# Mutating a minibinder against a putative phosphatase-like protein

The target is a putative phosphatase-like protein.

Target sequence: MSKTYKGVVLEFYHGDITKLEVDAIVNAANTKLVMGGGVAGAIKRAGGVEIEKEAVAKGPIKIGEAVETTAGRLKAKYVIHTPTMELDFKTDENKIRLAMKAALNKAKELDIRSIAFPALGTGVGGFSKAEAAKIMIEEIKKVIDEGTSLERIVLADISAEQVEEYRKKAEELL

Starting binder sequence: MESLKEEFEELVENFRENPESYGLDSEEAEKFIDEFSLDPDLEYPDEVIEANIEAFLEFQRALRAAVRR

Backbone model:
Amino acid sequence: MSKTYKGVVLEFYHGDITKLEVDAIVNAANTKLVMGGGVAGAIKRAGGVEIEKEAVAKGPIKIGEAVETTAGRLKAKYVIHTPTMELDFKTDENKIRLAMKAALNKAKELDIRSIAFPALGTGVGGFSKAEAAKIMIEEIKKVIDEGTSLERIVLADISAEQVEEYRKKAEELL
Amino acid sequence: MESLKEEFEELVENFRENPESYGLDSEEAEKFIDEFSLDPDLEYPDEVIEANIEAFLEFQRALRAAVRR
């Protein structure tokens, strides 16, 4: 299932993000870049502990920043780590926007053509699926409108409900 | 002999006994613990486990400080 916006293909993927073949997979990180459960744990299990070792060596980082690591056994060139949660163990709309901006800016810096995002803020942070989808689509739209090297953006989740929210917001806002 | 993994497990058990002192209910506490979980099927360099313990303690202290306000 996909939609094209100004030449960029948005894919709405119901499945395991760690199985995607893309230039970069985004990790919904914390500021210490330790990788425990959720999507971070899945990335570590599928890609290897080396991803976490590299990430913690580059941390800590702040909300609004992103770092890349190698992707180990994943079918990607990079993992882009961007935190949505600080020491307060909370997230909000602004933190999700800053994380999206940071990840998309890192993608531009790395000159990649394809990127996969998990839902930001809906796991440990508990942010609403619909609100996360809206924010993520809005930031993607801004980057496409400004000009991007990206040709393909995958919005991935194991929840069919989250994937439907991506699709709905893309129809509404793009 | 006590390993870094055993040290972490003790910290988790102590945290789990009193989540309300950190401003969390039991469900929130388990999400917090999961953020720092160590997969038993993986081998970790000591520096990764040490970073994990330091992160767990730093987040824990910040939660406690927020409750005091």

All structures and outcomes here are computed predictions, not measurements.

## Variant 1: F36L + F59H

The starting sequence is our first working design. Its Phe36, in helix 2, rests on target Val34, while Phe59, in helix 3, lies against target Lys32, Met85, Glu86 and Leu87. Introducing F36L + F59H leaves predicted affinity about the same, so neither mutation is kept.

Both new side chains meet target Phe89, and His59 hydrogen-bonds to the backbone of target Leu87. Binder Phe32 and Glu35 gain contact with target Val124, though Glu35 gives up other partners. Gains and losses may roughly cancel.

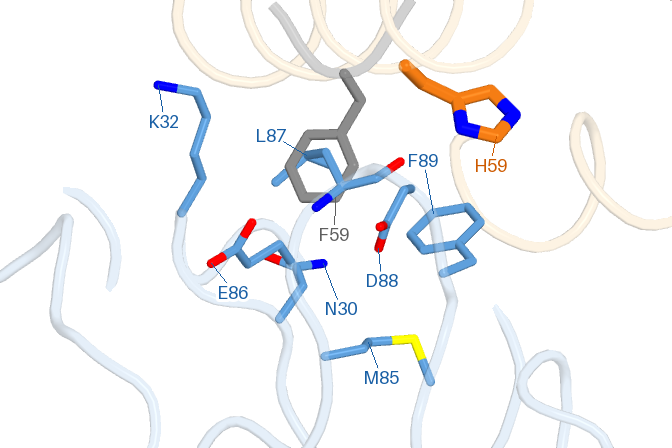
F59H is shown with the old side chain gray, the new one orange, and target residues including Lys32, Leu87 and Phe89 blue. Here and below, any dashes link polar atoms that lie close in one sampled model; some don't hold up in repeat predictions, and the text doesn't count them.

## Variant 2: E47Y + L63V

In binder helix 3, Glu47 forms a salt bridge with target Lys53, and Leu63 only grazes target Asp88 and Phe89. With E47Y + L63V in place, predicted binding is far weaker than for the working design, and the pair is dropped.

No reliable bound arrangement emerges. Tyrosine cannot supply glutamate's negative charge, which may matter, but the two mutations are not separated here.

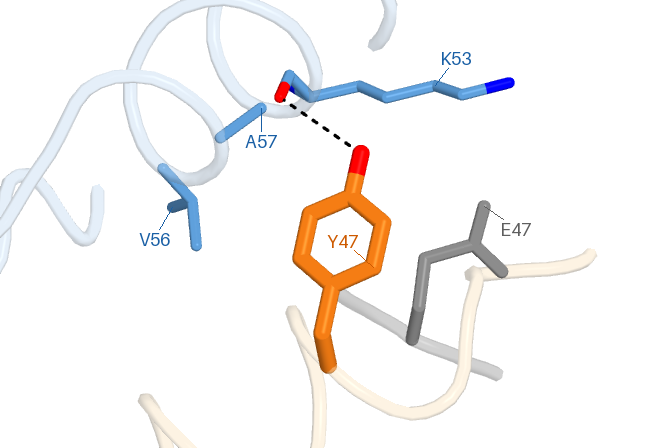
E47Y is shown with target Lys53, Val56 and Ala57.

## Variant 3: E35A

Binder Glu35, in helix 2, hydrogen-bonds to target Asn30, shares a backbone hydrogen bond with target Gly36, and leans on target Met85 and Phe89. The modelled grip of the E35A variant loosens sharply, so glutamate stays.

The binder can no longer be placed with confidence. Alanine retains the backbone but little of the side chain, suggesting that this design depends on glutamate's reach or polarity.

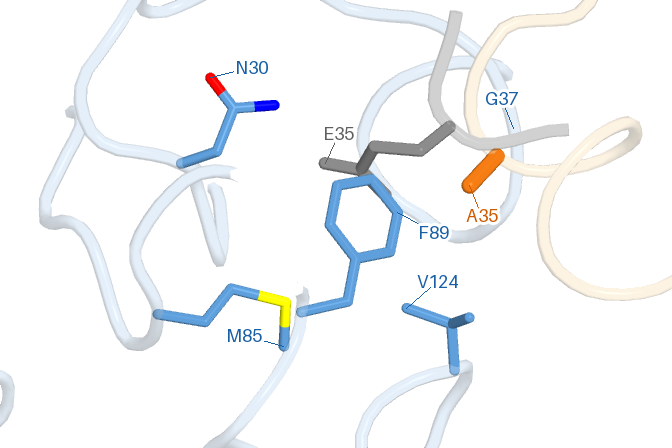
E35A is shown with target Asn30, Gly37, Met85, Phe89 and Val124.

## Variant 4: F32L + D39N + E58K

Binder Phe32, in helix 2, touches target Phe89, and loop residue Asp39 pairs with target Arg45. Glu58, in helix 3, forms a salt bridge with target Lys32 and touches target Leu87. Against the target, the F32L + D39N + E58K form is predicted to perform far worse than the working design and is set aside.

Its bound position is uncertain. Neutralizing one acid and reversing the charge of another plausibly costs both salt bridges, although losing the aromatic ring could also contribute.

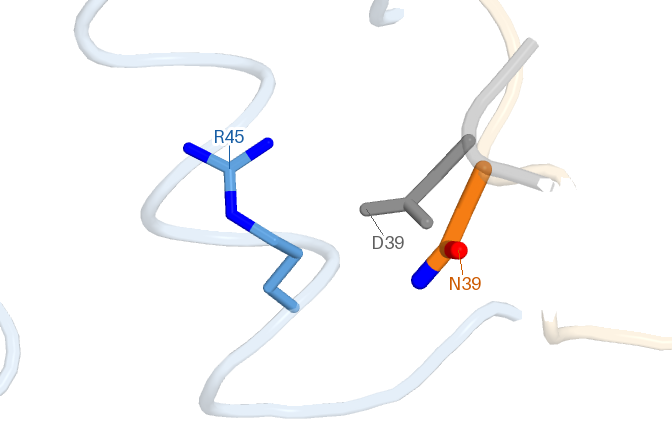
D39N, laid onto the earlier design's pose, is shown with target Arg45.

## Variant 5: S37M + E58V

Binder loop residue Ser37 brushes target Met35, Gly36, Gly37 and Lys44, while Glu58 pairs with target Lys32 and rests on target Leu87. For predicted binding, S37M + E58V is a step back from the working design and is not kept.

Met37 only skims target Gly36. Val58 keeps both neighbors but cannot form the salt bridge. That loss may outweigh new contacts from binder Asn52 to target Val34 and Glu52, though methionine could share the blame.

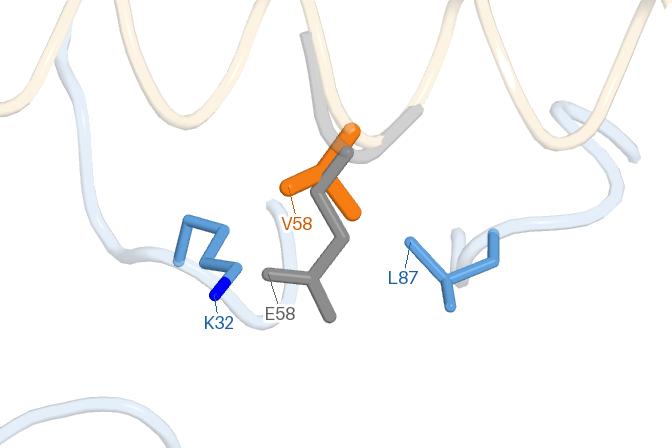
E58V is shown with target Lys32 and Leu87.

## Variant 6: V48E

Binder Val48, in helix 3, nestles against target Glu52 and Lys53. The computed effect of V48E on binding is strongly detrimental, and valine stays.

There is no dependable complex to inspect. Charged residues have hydrocarbon stems that a valine can rest on. A glutamate here would probably be partly buried and repelled by target Glu52.

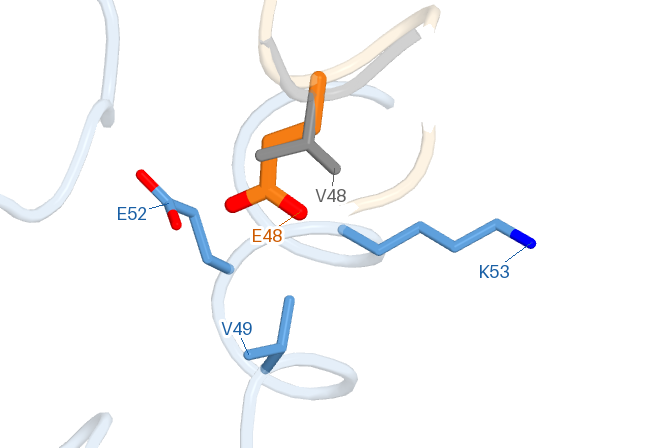
V48E, laid onto the earlier design's pose, is shown with target Val49, Glu52 and Lys53.

## Variant 7: E35A + E47S + F59H

Binder Glu35 contacts target Asn30, Gly36, Met85 and Phe89. In helix 3, Glu47 pairs with target Lys53, and Phe59 covers target Lys32 and Met85 through Leu87. Introducing E35A + E47S + F59H greatly lowers predicted affinity, and all three are discarded.

The prediction settles on no trustworthy placement. E35A alone is already very damaging in this design, so the result says little about the other two.

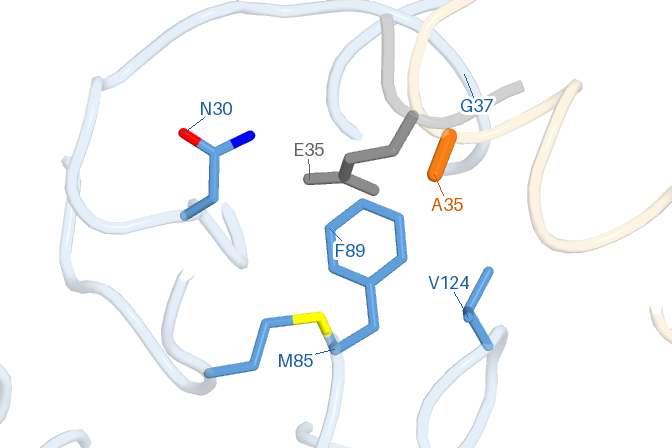
E35A is shown with target residues including Asn30, Met85 and Phe89.

## Variant 8: E47T

Here binder Glu47, the partner of target Lys53, changes alone. With E47T in place, predicted binding is much weaker than for the working design, which stands.

Again the complex is too uncertain to read. This design may need the salt bridge, or threonine, which branches close to the backbone, may unsettle helix 3.

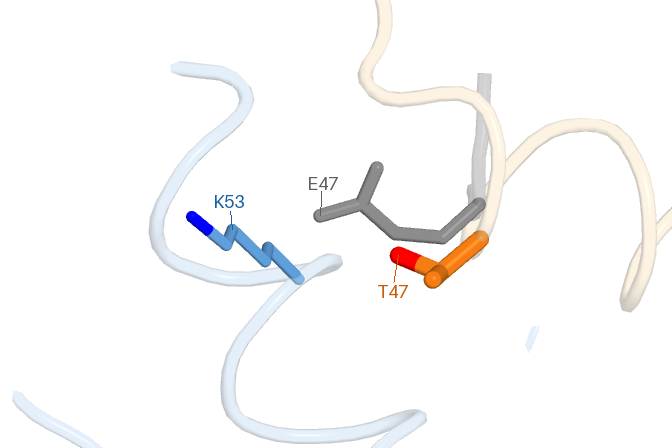
E47T is shown with target Lys53.

## Variant 9: N52H

Binder Asn52, in helix 3, makes only glancing contact with target Val34. The modelled grip of the N52H variant tightens, and it becomes the working design.

His52 sits against target Val34 and Glu52 and hydrogen-bonds to the latter. Its ring probably suits this mixed patch by offering both a flat face and polar nitrogens. Helix 2 contacts shift too: binder Phe32 and Glu35 gain target Val124, and Phe36 gains target Phe89. Meanwhile, Glu35 lets go of target Asn30, Gly36 and Met85.

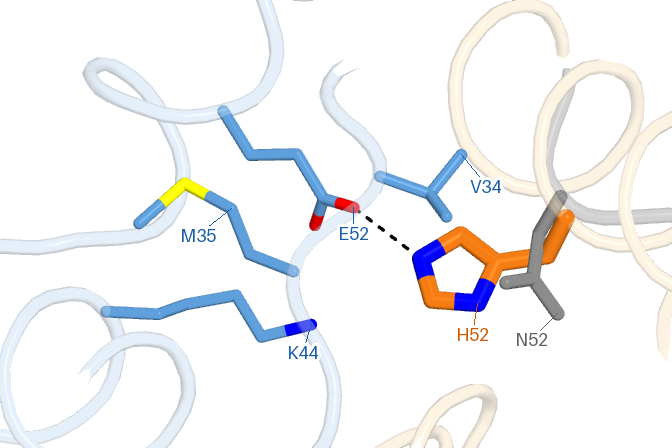
N52H is shown with target Val34, Met35, Lys44 and Glu52.

## Variant 10: E47R

Binder Glu47 still pairs with target Lys53. Against the target, the E47R form is predicted to perform on a par with the working design and is not adopted.

Arg47 loses the salt bridge and just reaches target Ala57, so the bridge appears dispensable here. Perhaps His52 makes the interface more tolerant, or arginine suits the helix better than threonine does.

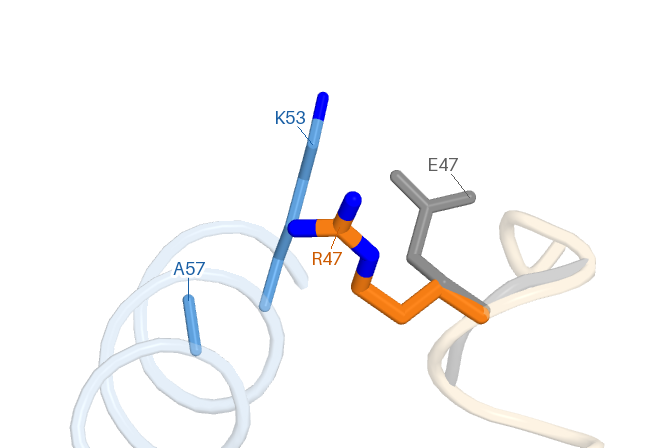
E47R is shown with target Lys53 and Ala57.

## Variant 11: E35A + S37K

Binder Glu35 now rests on target Phe89 and Val124, while Ser37 skims target Met35, Gly36, Gly37 and Lys44. For predicted binding, E35A + S37K amounts to no real change, and the working design stays.

Ala35 retains target Phe89, and Lys37 settles against target Gly36. In the binder loop, Asp41 gains a salt bridge with target Arg45, and Leu42 meets target Lys44. Alanine may cost less now because Glu35 has already lost its hydrogen bonds, or Lys37 may offset the cost.

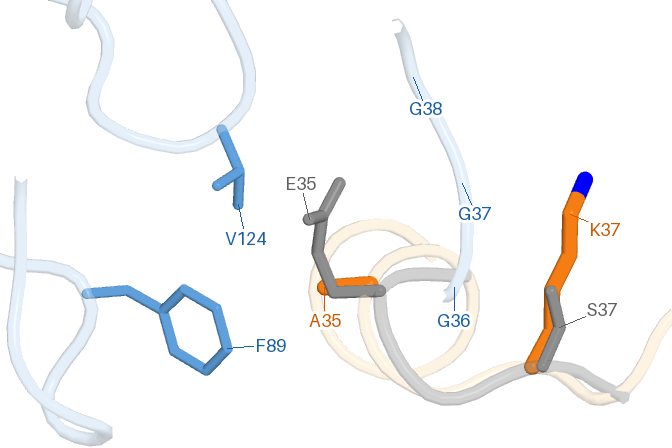
E35A + S37K is shown with target Gly36, Gly37, Gly38, Phe89 and Val124.

## Variant 12: F36L + A62I + A66R

Binder Phe36 now touches target Leu87 and Phe89. In helix 3, Ala62 touches target Asp88, and Ala66 has no consistent partner. The computed effect of F36L + A62I + A66R on binding is favorable, and all three join the working design.

Leu36 keeps target Phe89, and Ile62 spans target Leu87 and Asp88. Arg66 forms a salt bridge with target Asp88 and lies against target Lys90 despite their like charges. Binder Leu42 gains target Lys44, while Phe59 loses target Leu87. The larger helix 3 side chains plausibly extend the interface, but no single mutation can be credited.

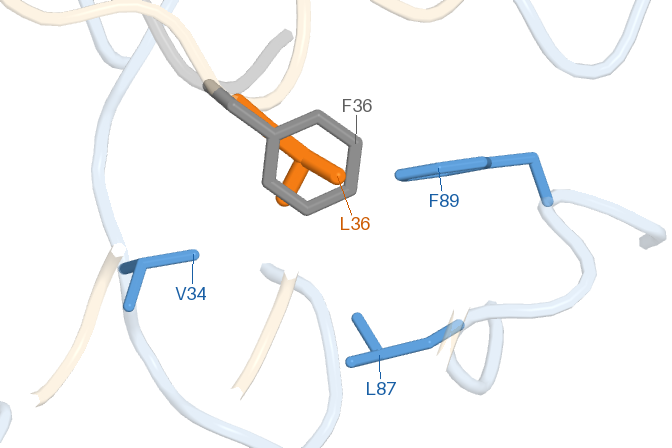
F36L is shown with target Val34, Leu87 and Phe89.

## Variant 13: V48F + A51V

In binder helix 3, Val48 sits against target Glu52 and Lys53, and Ala51 against target Val56. Introducing V48F + A51V lowers predicted affinity steeply, so both are rejected.

The larger side chains keep the same partners, but binder Glu47 loses its bridge to target Lys53, and Ala55 parts from target Val34. The extra bulk may wedge the helix away from a closely fitting surface.

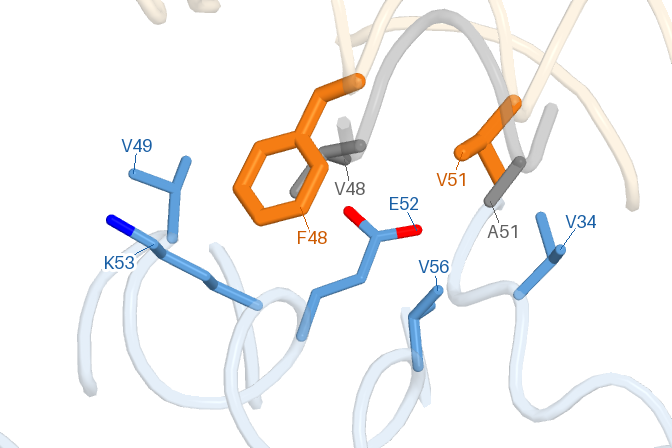
V48F + A51V is shown with target Val34, Val49, Glu52, Lys53 and Val56.

## Variant 14: K31R + A65E

Binder Lys31, in helix 2, scarcely reaches target Val124, and Ala65, in helix 3, makes no lasting target contact. With K31R + A65E in place, predicted binding is about the same as for the working design, which is retained.

Arg31 and Glu65 are no more engaged than their predecessors, probably because both lie outside the main interface.

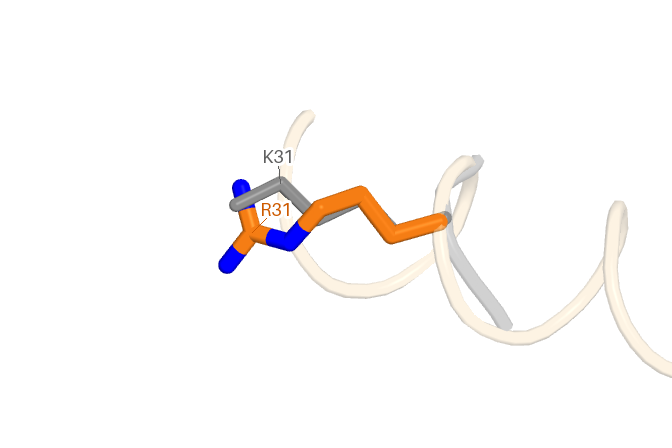
K31R is shown with no target residue near enough to draw.

## Variant 15: H52M

Binder His52 touches target Val34 and hydrogen-bonds to target Glu52. The modelled grip of the H52M variant loosens greatly, so histidine stays.

Met52 keeps target Val34 but loses target Glu52 entirely, and a new contact between binder Ala55 and target Leu87 does not make up for it. Since asparagine is polar and methionine packs, yet both fare worse, histidine's advantage probably lies in combining these abilities.

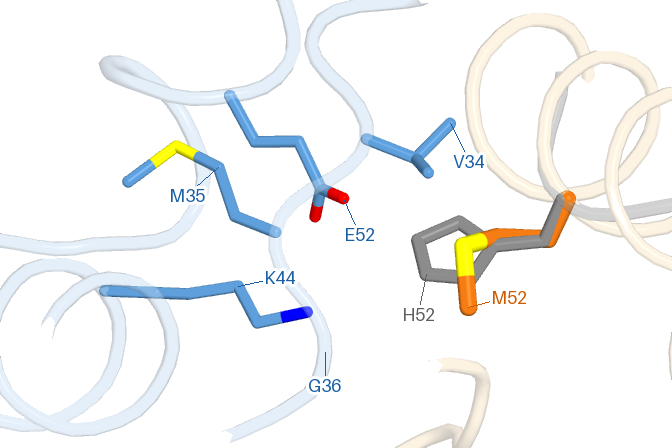
H52M is shown with target residues including Val34, Lys44 and Glu52.

## Variant 16: M1S + S37K

Met1, at the binder's amino terminus, has no stable target contact, and loop residue Ser37 lightly brushes target Met35, Gly36 and Lys44. Against the target, the M1S + S37K form is predicted to perform better than the working design and replaces it.

Ser1 remains unengaged, while Lys37 lies against target Gly36, as in variant 11. That contact is the likelier explanation, since glycine leaves its backbone accessible, but S37K is never tested alone.

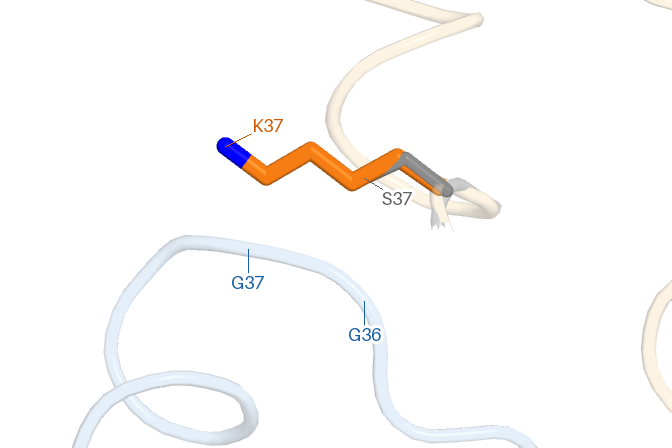
S37K is shown with target Gly36 and Gly37.

## The final design: M1S + F36L + S37K + N52H + A62I + A66R

Variant 16 is the best design overall. Its interface is modelled with confidence, and it is predicted to bind far better than the starting binder.

Final binder sequence: SESLKEEFEELVENFRENPESYGLDSEEAEKFIDELKLDPDLEYPDEVIEAHIEAFLEFQRILRARVRR

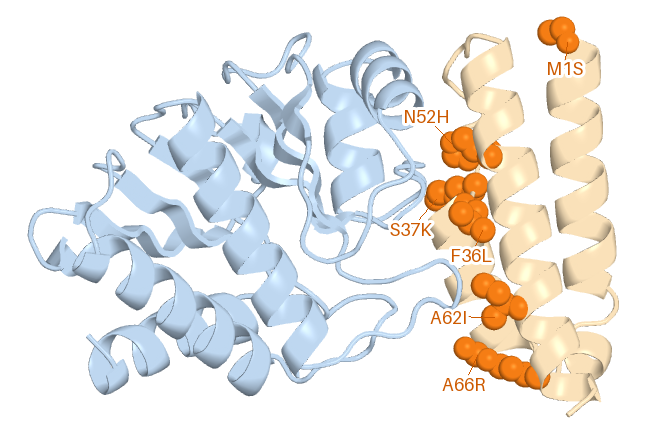
The whole final complex is shown with the target pale blue, the binder pale orange, and side chains that differ from the start as orange spheres.

## What this target wants from a binder

The predictions most clearly favor histidine at binder position 52, where it both covers target Val34 and hydrogen-bonds to target Glu52. Nearby, they favor compact, nonpolar Val48 and Ala51 against the target helix bearing Glu52, Lys53 and Val56.

Around target Phe89, the favored design places hydrophobic Phe32, Leu36 and Phe59, together with Glu35. Binder Ile62 and Arg66 add packing and a salt bridge around target Asp88, and Lys37 meets target Gly36, though support for these three comes only from combined mutations. The design also retains a backbone hydrogen bond from Asp34 to target Gly37, a salt bridge from Asp39 to target Arg45, and packing by Leu42 and Tyr44 against target Lys44 and Val49.

The predictions disfavor an acid at binder position 48, added bulk at 48 and 51 together, and methionine at 52. They also suggest caution in removing the acids at 35, 39, 47 and 58, although some replacements at 35 and 47 are tolerated in designs carrying His52.